# Editing an antibody against a Bacteroidaceae HTH protein

The target is a helix-turn-helix (HTH) domain-containing protein from Bacteroidaceae, and the binder is an antibody Fv.

Target sequence: MNTLVQLHRILELHQLIRSERTGHYTDLAAKLHVSVRTISNYFDELREMGAKIGFDELHTTYYYKNGFDMVYRFEIKVSSTEDNMLREEPTRISDG

Starting binder: VH: EVQLQESGAELMKPGASVKISCKATGYDIASFWTEWIKQRPGHSLEWIGEILKSENEEYYNEKVKGKVTFTADASSNTAYMQLSSLTSEDSAVYYCARNDLGSAYWGQGTTLTVSS VL: DIELTQSPATLSVTPGDSVSLSCRASQSVNNYLHWYQQKSHESPRLLIKYASTLMSGIPSRFSGSGSGTDFTLSINSVETEDFGVYFCQQSHSSVYTFGGGTKLDIK

Predicted complex (target, then binder):
């Protein structure tokens, strides 16, 4: 498993929590194709980053109790002769 | 039915300690955030902090550093807030609230009076 | 800490008037802004969560709007039961804060 796959899964989990469409841990494990233990580890990672996470019993979803947001910006550039001649400025954002 | 019942009014002397209880009915208190809020007479509401026992998460307002301790007891389904080294500045009504997409469930408030 | 400034401090109205209460944050709280009503000798009552979501059991004459730093609680056709103090509260930061309140009085 490489770092890009883990980052993608954590970002996907983040968006599910943010959009309030998670279900229980077991539903998340199914959605992200990981174990329940891996979901628990991802929640711990998010909490270490400053997230406060609650659970809504009525809608069966986790949610951010605080204004936590995780923004990653990176550019994956696939060179082509036409496109590269027209664009020169990649965007970069630090993790966090 | 979700309900929070706080302990009764307290009359305390400066320098003492007090423990305010918040008993939950209709839900497991360890599974939800419990908020603690202070309101001095004629003042706005002041957030003291919060506890989520199931995840061992506690957060305290910096203004109450060293004065306040949160605990929760799953067997009695009760959250507690202990205030130490009481002064007249601690005279207030203290609320507990369950945070579940907002704080919709509140205790009735515990009036604490600190006087010599 | 994020400061919340409510205005006006007191608003005197006649039942049937429509009013707007302002809450301004010292920095963006996105939509993590909530409105409470408190009547004398009572616990606060949550009216609006997340800027604009009306709580179940709250009359539809209450509404909330805004995002970022500027928020408004509106009451269409105030009723006598609406008099009391209104607080905004933000949950965007790890330290939650309340505004100073707006007292809604009968004229």
């Amino acid at each position: 498993m490489n770092t890009l796959v883990q980052l993608h899964r954590i970002l996907e989990l983040h968006q599910l929590i943010r959009s309030e469409r998670t279900g229980h841990y077991t539903d998340l494990a199914a959605k992200l194709h990981v174990s329940v233990r891996t979901i628990s580890n991802y929640f711990d990672e998010l909490r270490e980053m400053g997230a406060k996470i609650g659970f809504d019993e009525l809608h069966t979803t986790y949610y951010y109790k605080n204004g936590f947001d995780m923004v990653y910006r990176f550019e994956i550039k696939v060179s082509s002769t036409e496109d590269n001649m027209l664009r020169e400025e990649p965007t970069r954002i630090s993790d966090g | 039915e979700v309900q929070l019942q706080e302990s009764g009014a307290e009359l305390m002397k400066p320098g003492a300690s007090v423990k305010i209880s918040c008993k939950a009915t209709g839900y497991d208190i360890a599974s939800f955030w419990t908020e603690w809020i202070k309101q001095r007479p004629g003042h706005s509401l002041e957030w003291i902090g919060e506890i989520l026992k199931s995840e061992n998460e506690e957060y305290y307002n910096e203004k109450v550093k060293g004065k306040v301790t949160f605990t929760a007891d799953a067997s009695s389904n009760t959250a507690y807030m202990q205030l130490s080294s009481l002064t007249s500045e601690d005279s207030a009504v203290y609320y507990c609230a369950r945070n579940d997409l907002g704080s919709a469930y509140w205790g009735q408030g515990t009036t604490l009076t600190v006087s010599s | 800490d994020i400061e919340l400034t409510q205005s006006p401090a007191t608003l005197s109205v006649t039942p049937g008037d429509s009013v707007s209460l302002s809450c301004r944050a010292s920095q963006s709280v996105n939509n993590y802004l909530h409105w409470y009503q408190q009547k004398s000798h009572e616990s606060p009552r949550l009216l609006i969560k997340y800027a604009s979501t009306l709580m179940s059991g709250i009359p539809s004459r209450f509404s909330g709007s805004g995002s970022g730093t500027d928020f408004t609680l509106s009451i269409n056709s105030v009723e006598t039961e609406d008099f009391g103090v209104y607080f905004c509260q933000q949950s965007h930061s790890s330290v939650y804060t309340f505004g100073g309140g707006t007292k809604l009085d009968i004229k």

The site spans strands, loops and helices. It includes the target's basic Arg47, Lys52 and Lys65, its acidic Asp56 and Glu57, and the backbone from Tyr63 to Gly67.

All structures and outcomes here are computed predictions, unconfirmed by experiment. Each round edits the best design so far, called the template. Numbering is sequential along each chain rather than following an antibody scheme.

## Round 1: light-chain Y32I and H92Y

Q: Light-chain Tyr32 lies against target Lys65 to Gly67 and hydrogen-bonds to Asn66's backbone, while light-chain His92 pairs backbones with Gly67. What do Y32I and H92Y do?

A: The modelled interface improves, and both edits enter the template. Tyr92 keeps the backbone bond, while Ile32 only grazes the loop. The heavy chain gains contacts with target Glu20, Phe55 and Asp56, so the benefit may come from the binder settling differently.

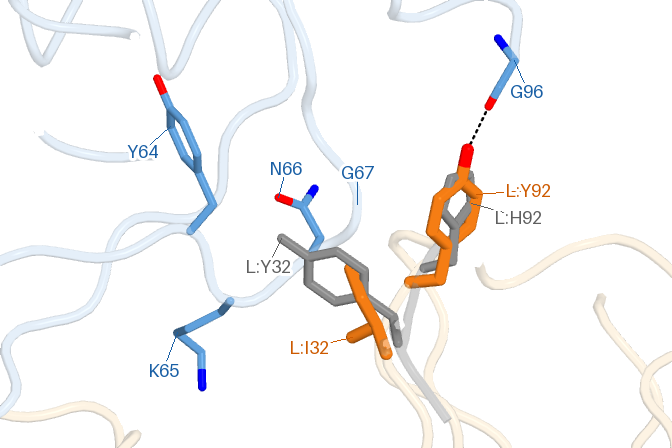
Light-chain Y32I and H92Y near target Tyr64 to Gly67, with old side chains gray, new ones orange and target residues blue. These views use one predicted model apiece and draw its polar contacts as dashes; the text counts only contacts that most of the models share.

## Round 2: heavy-chain D100I

Q: Heavy-chain Asp100 sits near target Asp56, another negative charge. How does the uncharged D100I fare?

A: It is predicted to be very harmful. No reliable pose emerges, and the contacts do not explain why removing an apparent repulsion costs so much.

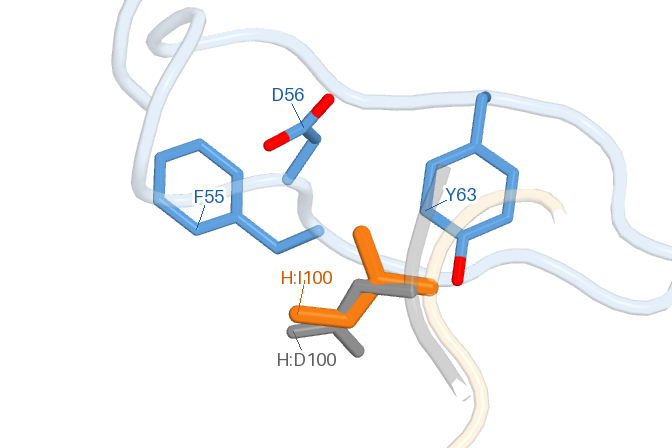
Heavy-chain D100I near target Phe55, Asp56 and Tyr63.

## Round 3: light-chain Y50D and Y92H

Q: Light-chain Tyr50 brushes target Tyr63 and Tyr64, and light-chain Tyr92 rests on target Gly67. What follows from Y50D with the reversal Y92H?

A: The modelled interface deteriorates sharply, leaving the binder's placement uncertain. The starting design accommodates His92, which casts suspicion on Asp50 without isolating it.

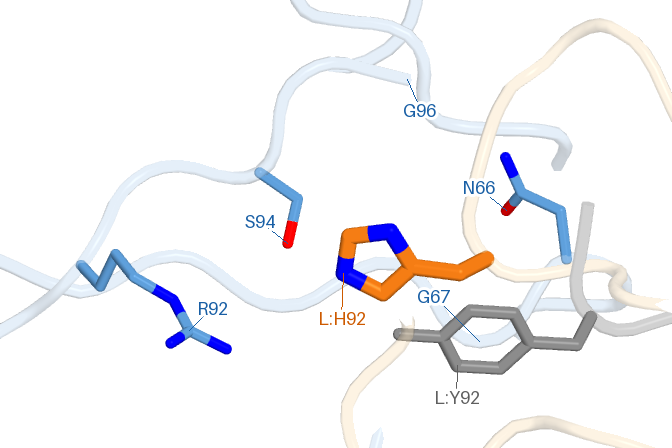
Light-chain Y92H near target Asn66 and Gly67.

## Round 4: heavy-chain D100E

Q: What if heavy-chain Asp100, beside target Asp56, keeps its charge but grows by one carbon through D100E?

A: The edit is predicted to be harmful. Glu100 touches target Asp56 and hydrogen-bonds to target Glu57's backbone, but its charge now lies near both acids, which probably outweighs those gains.

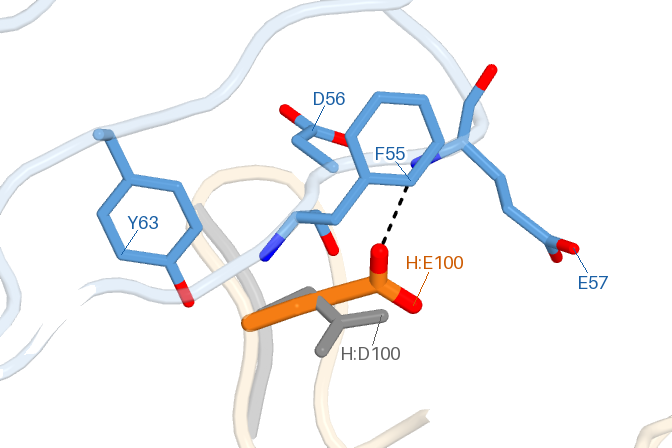
Heavy-chain D100E near target Asp56 and Glu57.

## Round 5: heavy-chain L52F and Y59P

Q: Heavy-chain Leu52 skims target Ile53, and heavy-chain Tyr59 leans on target Lys52. What happens with L52F and Y59P?

A: The pair is predicted to be very harmful and yields no dependable complex. Proline may distort the binder's backbone, or phenylalanine may crowd the site.

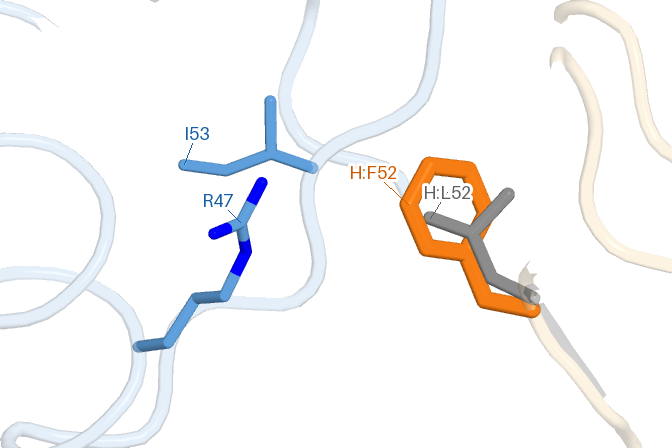
Heavy-chain L52F, overlaid on the template's pose, near target Arg47 and Ile53.

## Round 6: heavy-chain G102S

Q: Heavy-chain Gly102 hydrogen-bonds to target Asp56 through its backbone. What does adding a side chain with G102S do?

A: This edit is predicted to be helpful and joins the template. Ser102 hydrogen-bonds to target Asp56 and His59 and nestles against Leu58. A small, neutral hydroxyl seems to reach these polar partners without adding repulsion.

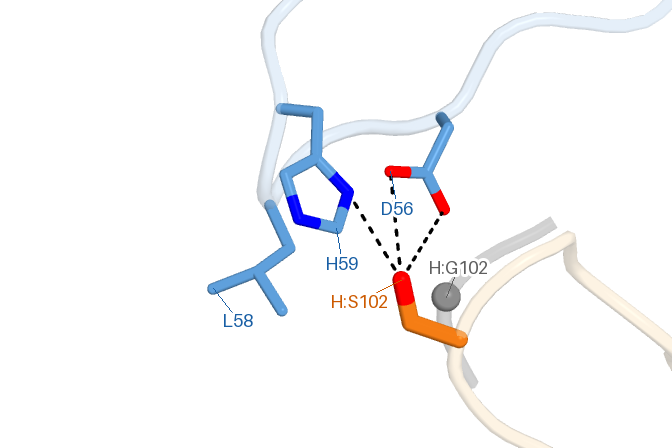
Heavy-chain G102S near target Asp56, Leu58 and His59.

## Round 7: heavy-chain E55D, Y59R and D100L

Q: Heavy-chain Glu55 forms a salt bridge with target Arg47, while heavy-chain Tyr59 and Asp100 neighbor target Lys52 and Asp56, respectively. How do E55D, Y59R and D100L fare?

A: The modelled interface deteriorates greatly, with no clear pose. The shorter Asp55 may miss its partner, Arg59 may repel the lysine, and Leu100 resembles the earlier isoleucine.

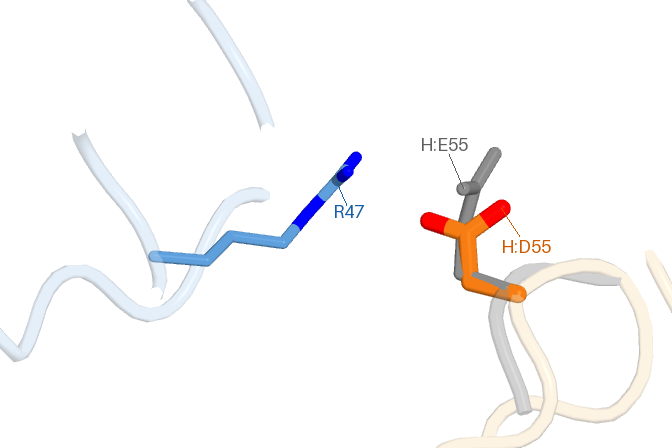
Heavy-chain E55D, overlaid on the template's pose, near target Arg47.

## Round 8: light-chain S94R and Y96K

Q: The backbone of light-chain Ser94 hydrogen-bonds to target Lys52, and light-chain Tyr96 lightly touches target Lys52 and Lys65. What comes of S94R and Y96K?

A: Together they are predicted to be very harmful, and the binder cannot be placed reliably. Positive charges beside the target's lysines are a plausible cause.

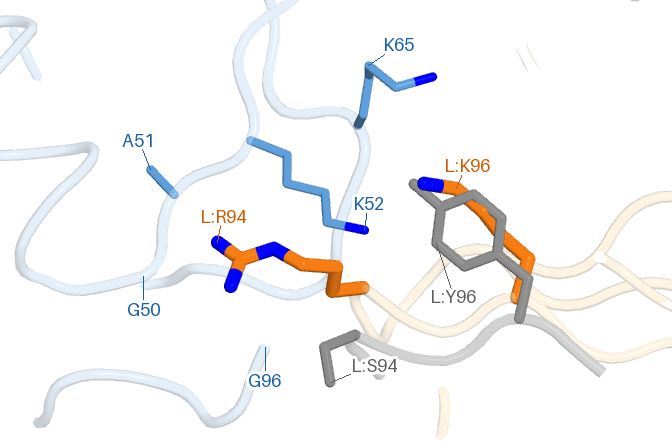
Light-chain S94R and Y96K, overlaid on the template's pose, near target Lys52 and Lys65.

## Round 9: heavy-chain Y59E and light-chain Y96W

Q: Heavy-chain Tyr59 and light-chain Tyr96 both border target Lys52. What do Y59E and Y96W change?

A: The modelled interface deteriorates severely, with no trustworthy pose. Although an acid could pair with the lysine, lost ring packing or tryptophan's bulk may matter more.

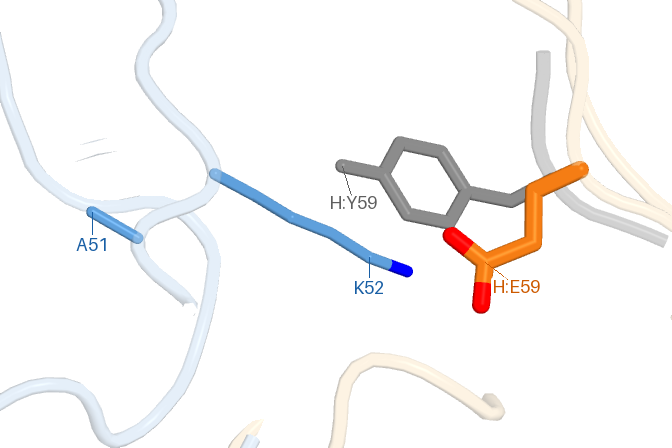
Heavy-chain Y59E, overlaid on the template's pose, near target Ala51 and Lys52.

## Round 10: heavy-chain F32N, light-chain Y50Q and S91W

Q: Heavy-chain Phe32 covers target Phe55 and Glu57, light-chain Tyr50 grazes target Tyr63 and Tyr64, and light-chain Ser91 hydrogen-bonds to target Lys65's backbone. What about F32N, Y50Q and S91W?

A: The set is predicted to be harmful. The new residues make faint contact at most, and heavy-chain Arg98 loses its salt bridge to target Glu57, suggesting a generally looser fit.

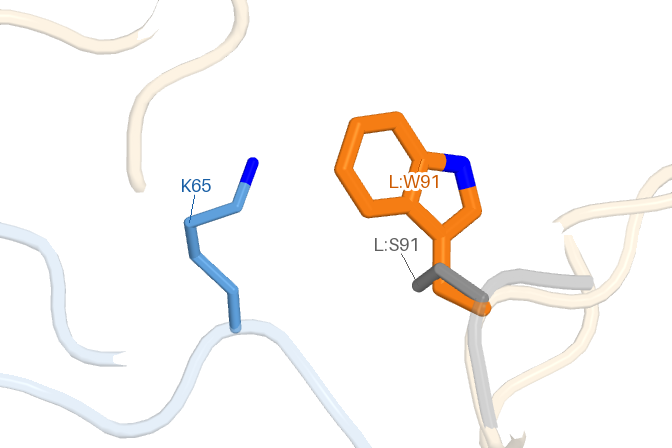
Light-chain S91W near target Lys65.

## Round 11: heavy-chain L101F, light-chain S91A and Y92N

Q: Heavy-chain Leu101 sits against target Glu20, Asp56 and Tyr63, while light-chain Ser91 and Tyr92 bond to the target backbone at Lys65 and Gly67. How do L101F, S91A and Y92N fare?

A: The modelled interface deteriorates markedly. Phe101 keeps leucine's partners, but Ala91 loses the hydrogen bond and Asn92 retains only its backbone bond, without the packing. The light-chain losses may be responsible.

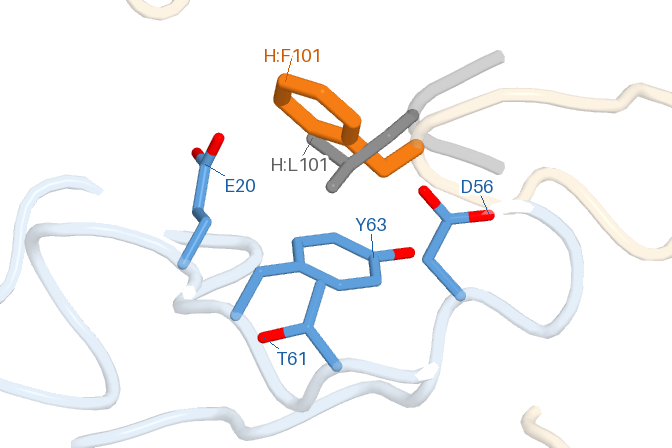
Heavy-chain L101F near target Glu20, Asp56 and Tyr63.

## Round 12: heavy-chain D100Y and L101M

Q: Heavy-chain Asp100 and Leu101 both adjoin target Asp56. What is the effect of D100Y with L101M?

A: They are predicted to be very harmful, leaving no convincing pose. Losing Asp100 could be enough, judging by the single edits there, so methionine's effect is unknown.

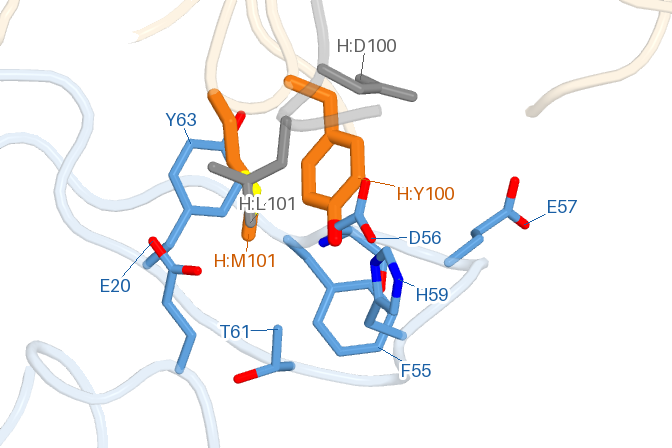
Heavy-chain D100Y and L101M, overlaid on the template's pose, near target Glu20, Asp56 and Tyr63.

## Round 13: heavy-chain E50Y

Q: Heavy-chain Glu50 forms salt bridges with target Lys52 and Lys65. What does E50Y do?

A: With this edit alone, the modelled interface deteriorates steeply and the pose becomes uncertain. A bulky, neutral ring probably cannot replace a carboxylate that balances both lysines.

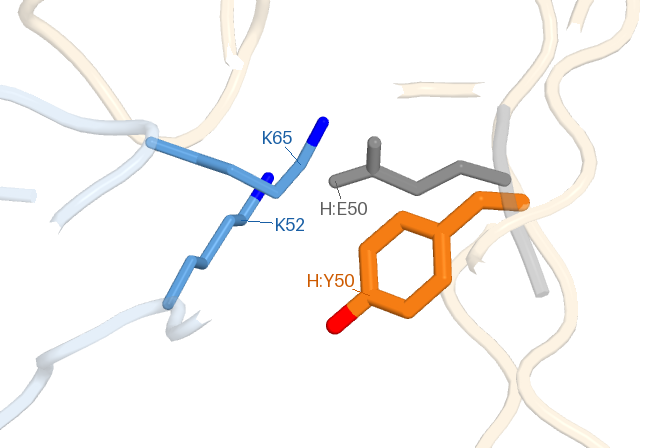
Heavy-chain E50Y, overlaid on the template's pose, near target Lys52 and Lys65.

## Round 14: heavy-chain E35W and D100Y, light-chain S94N

Q: Heavy-chain Glu35 pairs with target Lys65, heavy-chain Asp100 neighbors target Asp56, and light-chain Ser94 bonds to target Lys52. What follows from E35W, D100Y and S94N?

A: The combination is predicted to be very harmful, with no reliable arrangement. Swapping acids for large rings may upset both charge and fit.

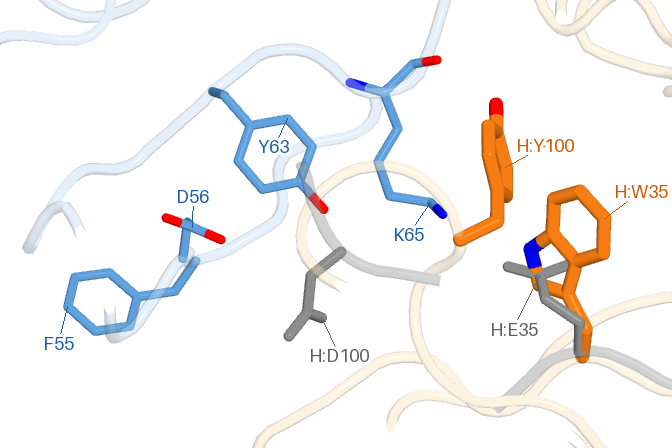
Heavy-chain E35W and D100Y, overlaid on the template's pose, near target Asp56 and Lys65.

## Round 15: heavy-chain A104S, light-chain I32R and S94L

Q: Heavy-chain Ala104 has no consistent target contact, light-chain Ile32 skims target Lys65 and Gly67, and light-chain Ser94's backbone bonds to target Lys52. What about A104S, I32R and S94L?

A: The modelled interface improves greatly, and all three enter the template. Arg32 hydrogen-bonds to the target backbone at Tyr64 and Asn66. Leu94 keeps its backbone bond and adds packing against target Lys52 and Asn66, although heavy-chain Glu35 loses its salt bridge. Ser104 still makes no lasting contact, so the light-chain edits are the likelier contributors, but none is tested alone.

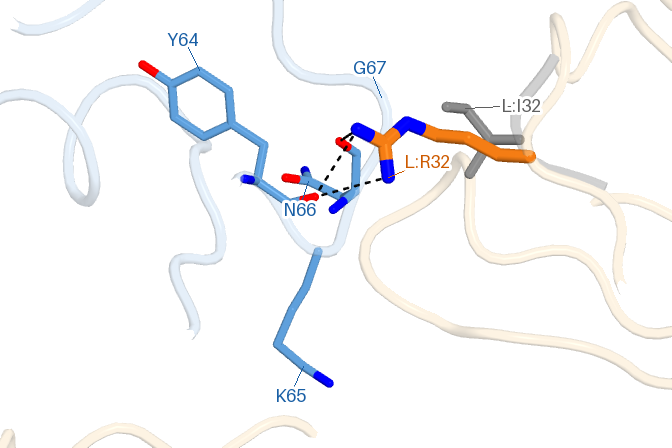
Light-chain I32R near target Tyr64 to Gly67.

## Round 16: heavy-chain R98F and light-chain Y50K

Q: Heavy-chain Arg98 forms a salt bridge with target Glu57, and light-chain Tyr50 brushes target Tyr63 and Tyr64. How do R98F and Y50K fare?

A: The exchange is predicted to be very harmful. Lys50 gains a salt bridge to target Glu20, but Phe98 loses touch with the target and heavy-chain Leu101 drops its backbone bond to target Tyr63. The losses apparently dominate.

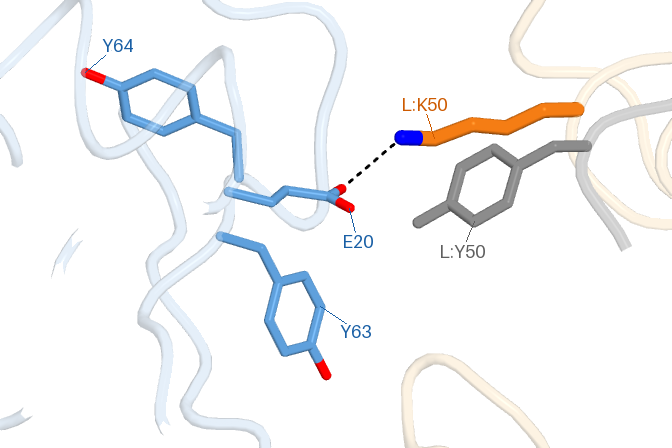
Light-chain Y50K near target Glu20, Tyr63 and Tyr64.

## Round 17: heavy-chain R98D and S102D, light-chain Y92H

Q: Heavy-chain Arg98 and Ser102 engage target Glu57 and Asp56, respectively, and light-chain Tyr92 meets target Gly67. What happens with R98D, S102D and Y92H?

A: The modelled interface deteriorates drastically, with no settled pose. New acids facing the target's acids suggest repulsion.

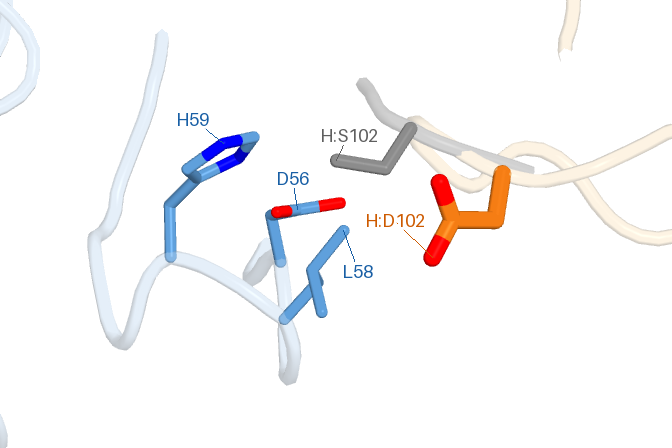
Heavy-chain S102D, overlaid on the template's pose, near target Asp56, Leu58 and His59.

## Round 18: heavy-chain W33L and S102E, light-chain S91A

Q: Heavy-chain Trp33 lies against target Lys52 and Lys65 and hydrogen-bonds to Ile53's backbone. Heavy-chain Ser102 bonds to target Asp56, and light-chain Ser91 now only grazes target Lys65 to Gly67. What do W33L, S102E and S91A do?

A: They are predicted to be very harmful, and no credible pose results. Leucine lacks tryptophan's broad ring and side-chain hydrogen bond, and Glu102 may repel target Asp56.

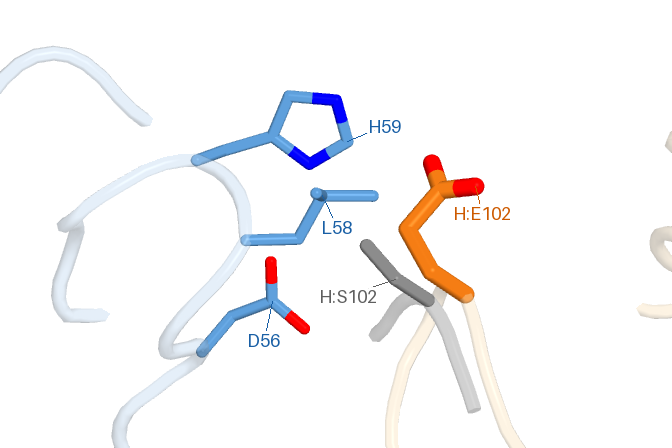
Heavy-chain S102E, overlaid on the template's pose, near target Asp56, Leu58 and His59.

## The final design

The best design is the template from round 15, whose modelled interface is confident and greatly improved over the start. It carries heavy-chain G102S and A104S with light-chain Y32R (by way of isoleucine), H92Y and S94L.

Final binder: VH: EVQLQESGAELMKPGASVKISCKATGYDIASFWTEWIKQRPGHSLEWIGEILKSENEEYYNEKVKGKVTFTADASSNTAYMQLSSLTSEDSAVYYCARNDLSSSYWGQGTTLTVSS VL: DIELTQSPATLSVTPGDSVSLSCRASQSVNNRLHWYQQKSHESPRLLIKYASTLMSGIPSRFSGSGSGTDFTLSINSVETEDFGVYFCQQSYSLVYTFGGGTKLDIK

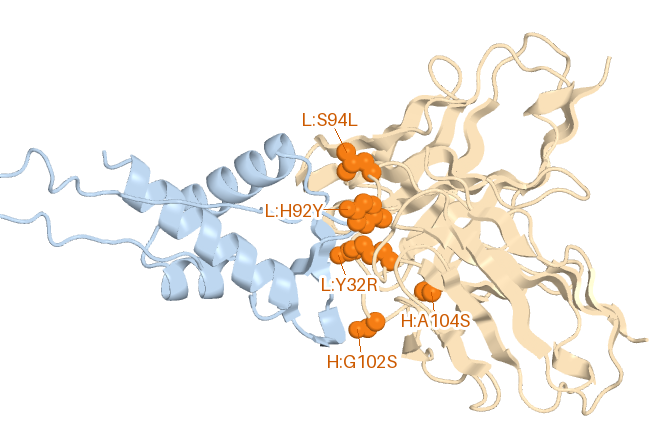
The final complex, with the target pale blue, the binder pale orange and side chains that differ from the start as orange spheres.

## What this target wants from a binder

Around target Lys52 and Lys65, the predictions favor an acid surrounded by packing side chains: heavy-chain Glu50, Trp33 and Tyr59, with light-chain Leu94 and Tyr96. Heavy-chain Glu55 supplies another acid for target Arg47.

From target Phe55 to His59, they favor a ring at heavy-chain 32, a positive charge at heavy-chain 98, leucine at 101 and a small, neutral hydrogen-bonding side chain at 102. Heavy-chain Asp100 is preferred to both isoleucine and glutamate despite its like-charged neighbor, so an apparent repulsion is not always worth removing.

Along target Tyr64 to Gly67, they favor hydrogen bonds to the backbone, supported by packing, as light-chain Arg32 and Tyr92 provide.

The clearest things to avoid, each predicted from single edits, are replacing heavy-chain Glu50 or Asp100. Grouped edits argue more tentatively against positive charges at light-chain 94 and 96, acids at heavy-chain 98 and 102, and removing the rings at heavy-chain 32, 33 and 59.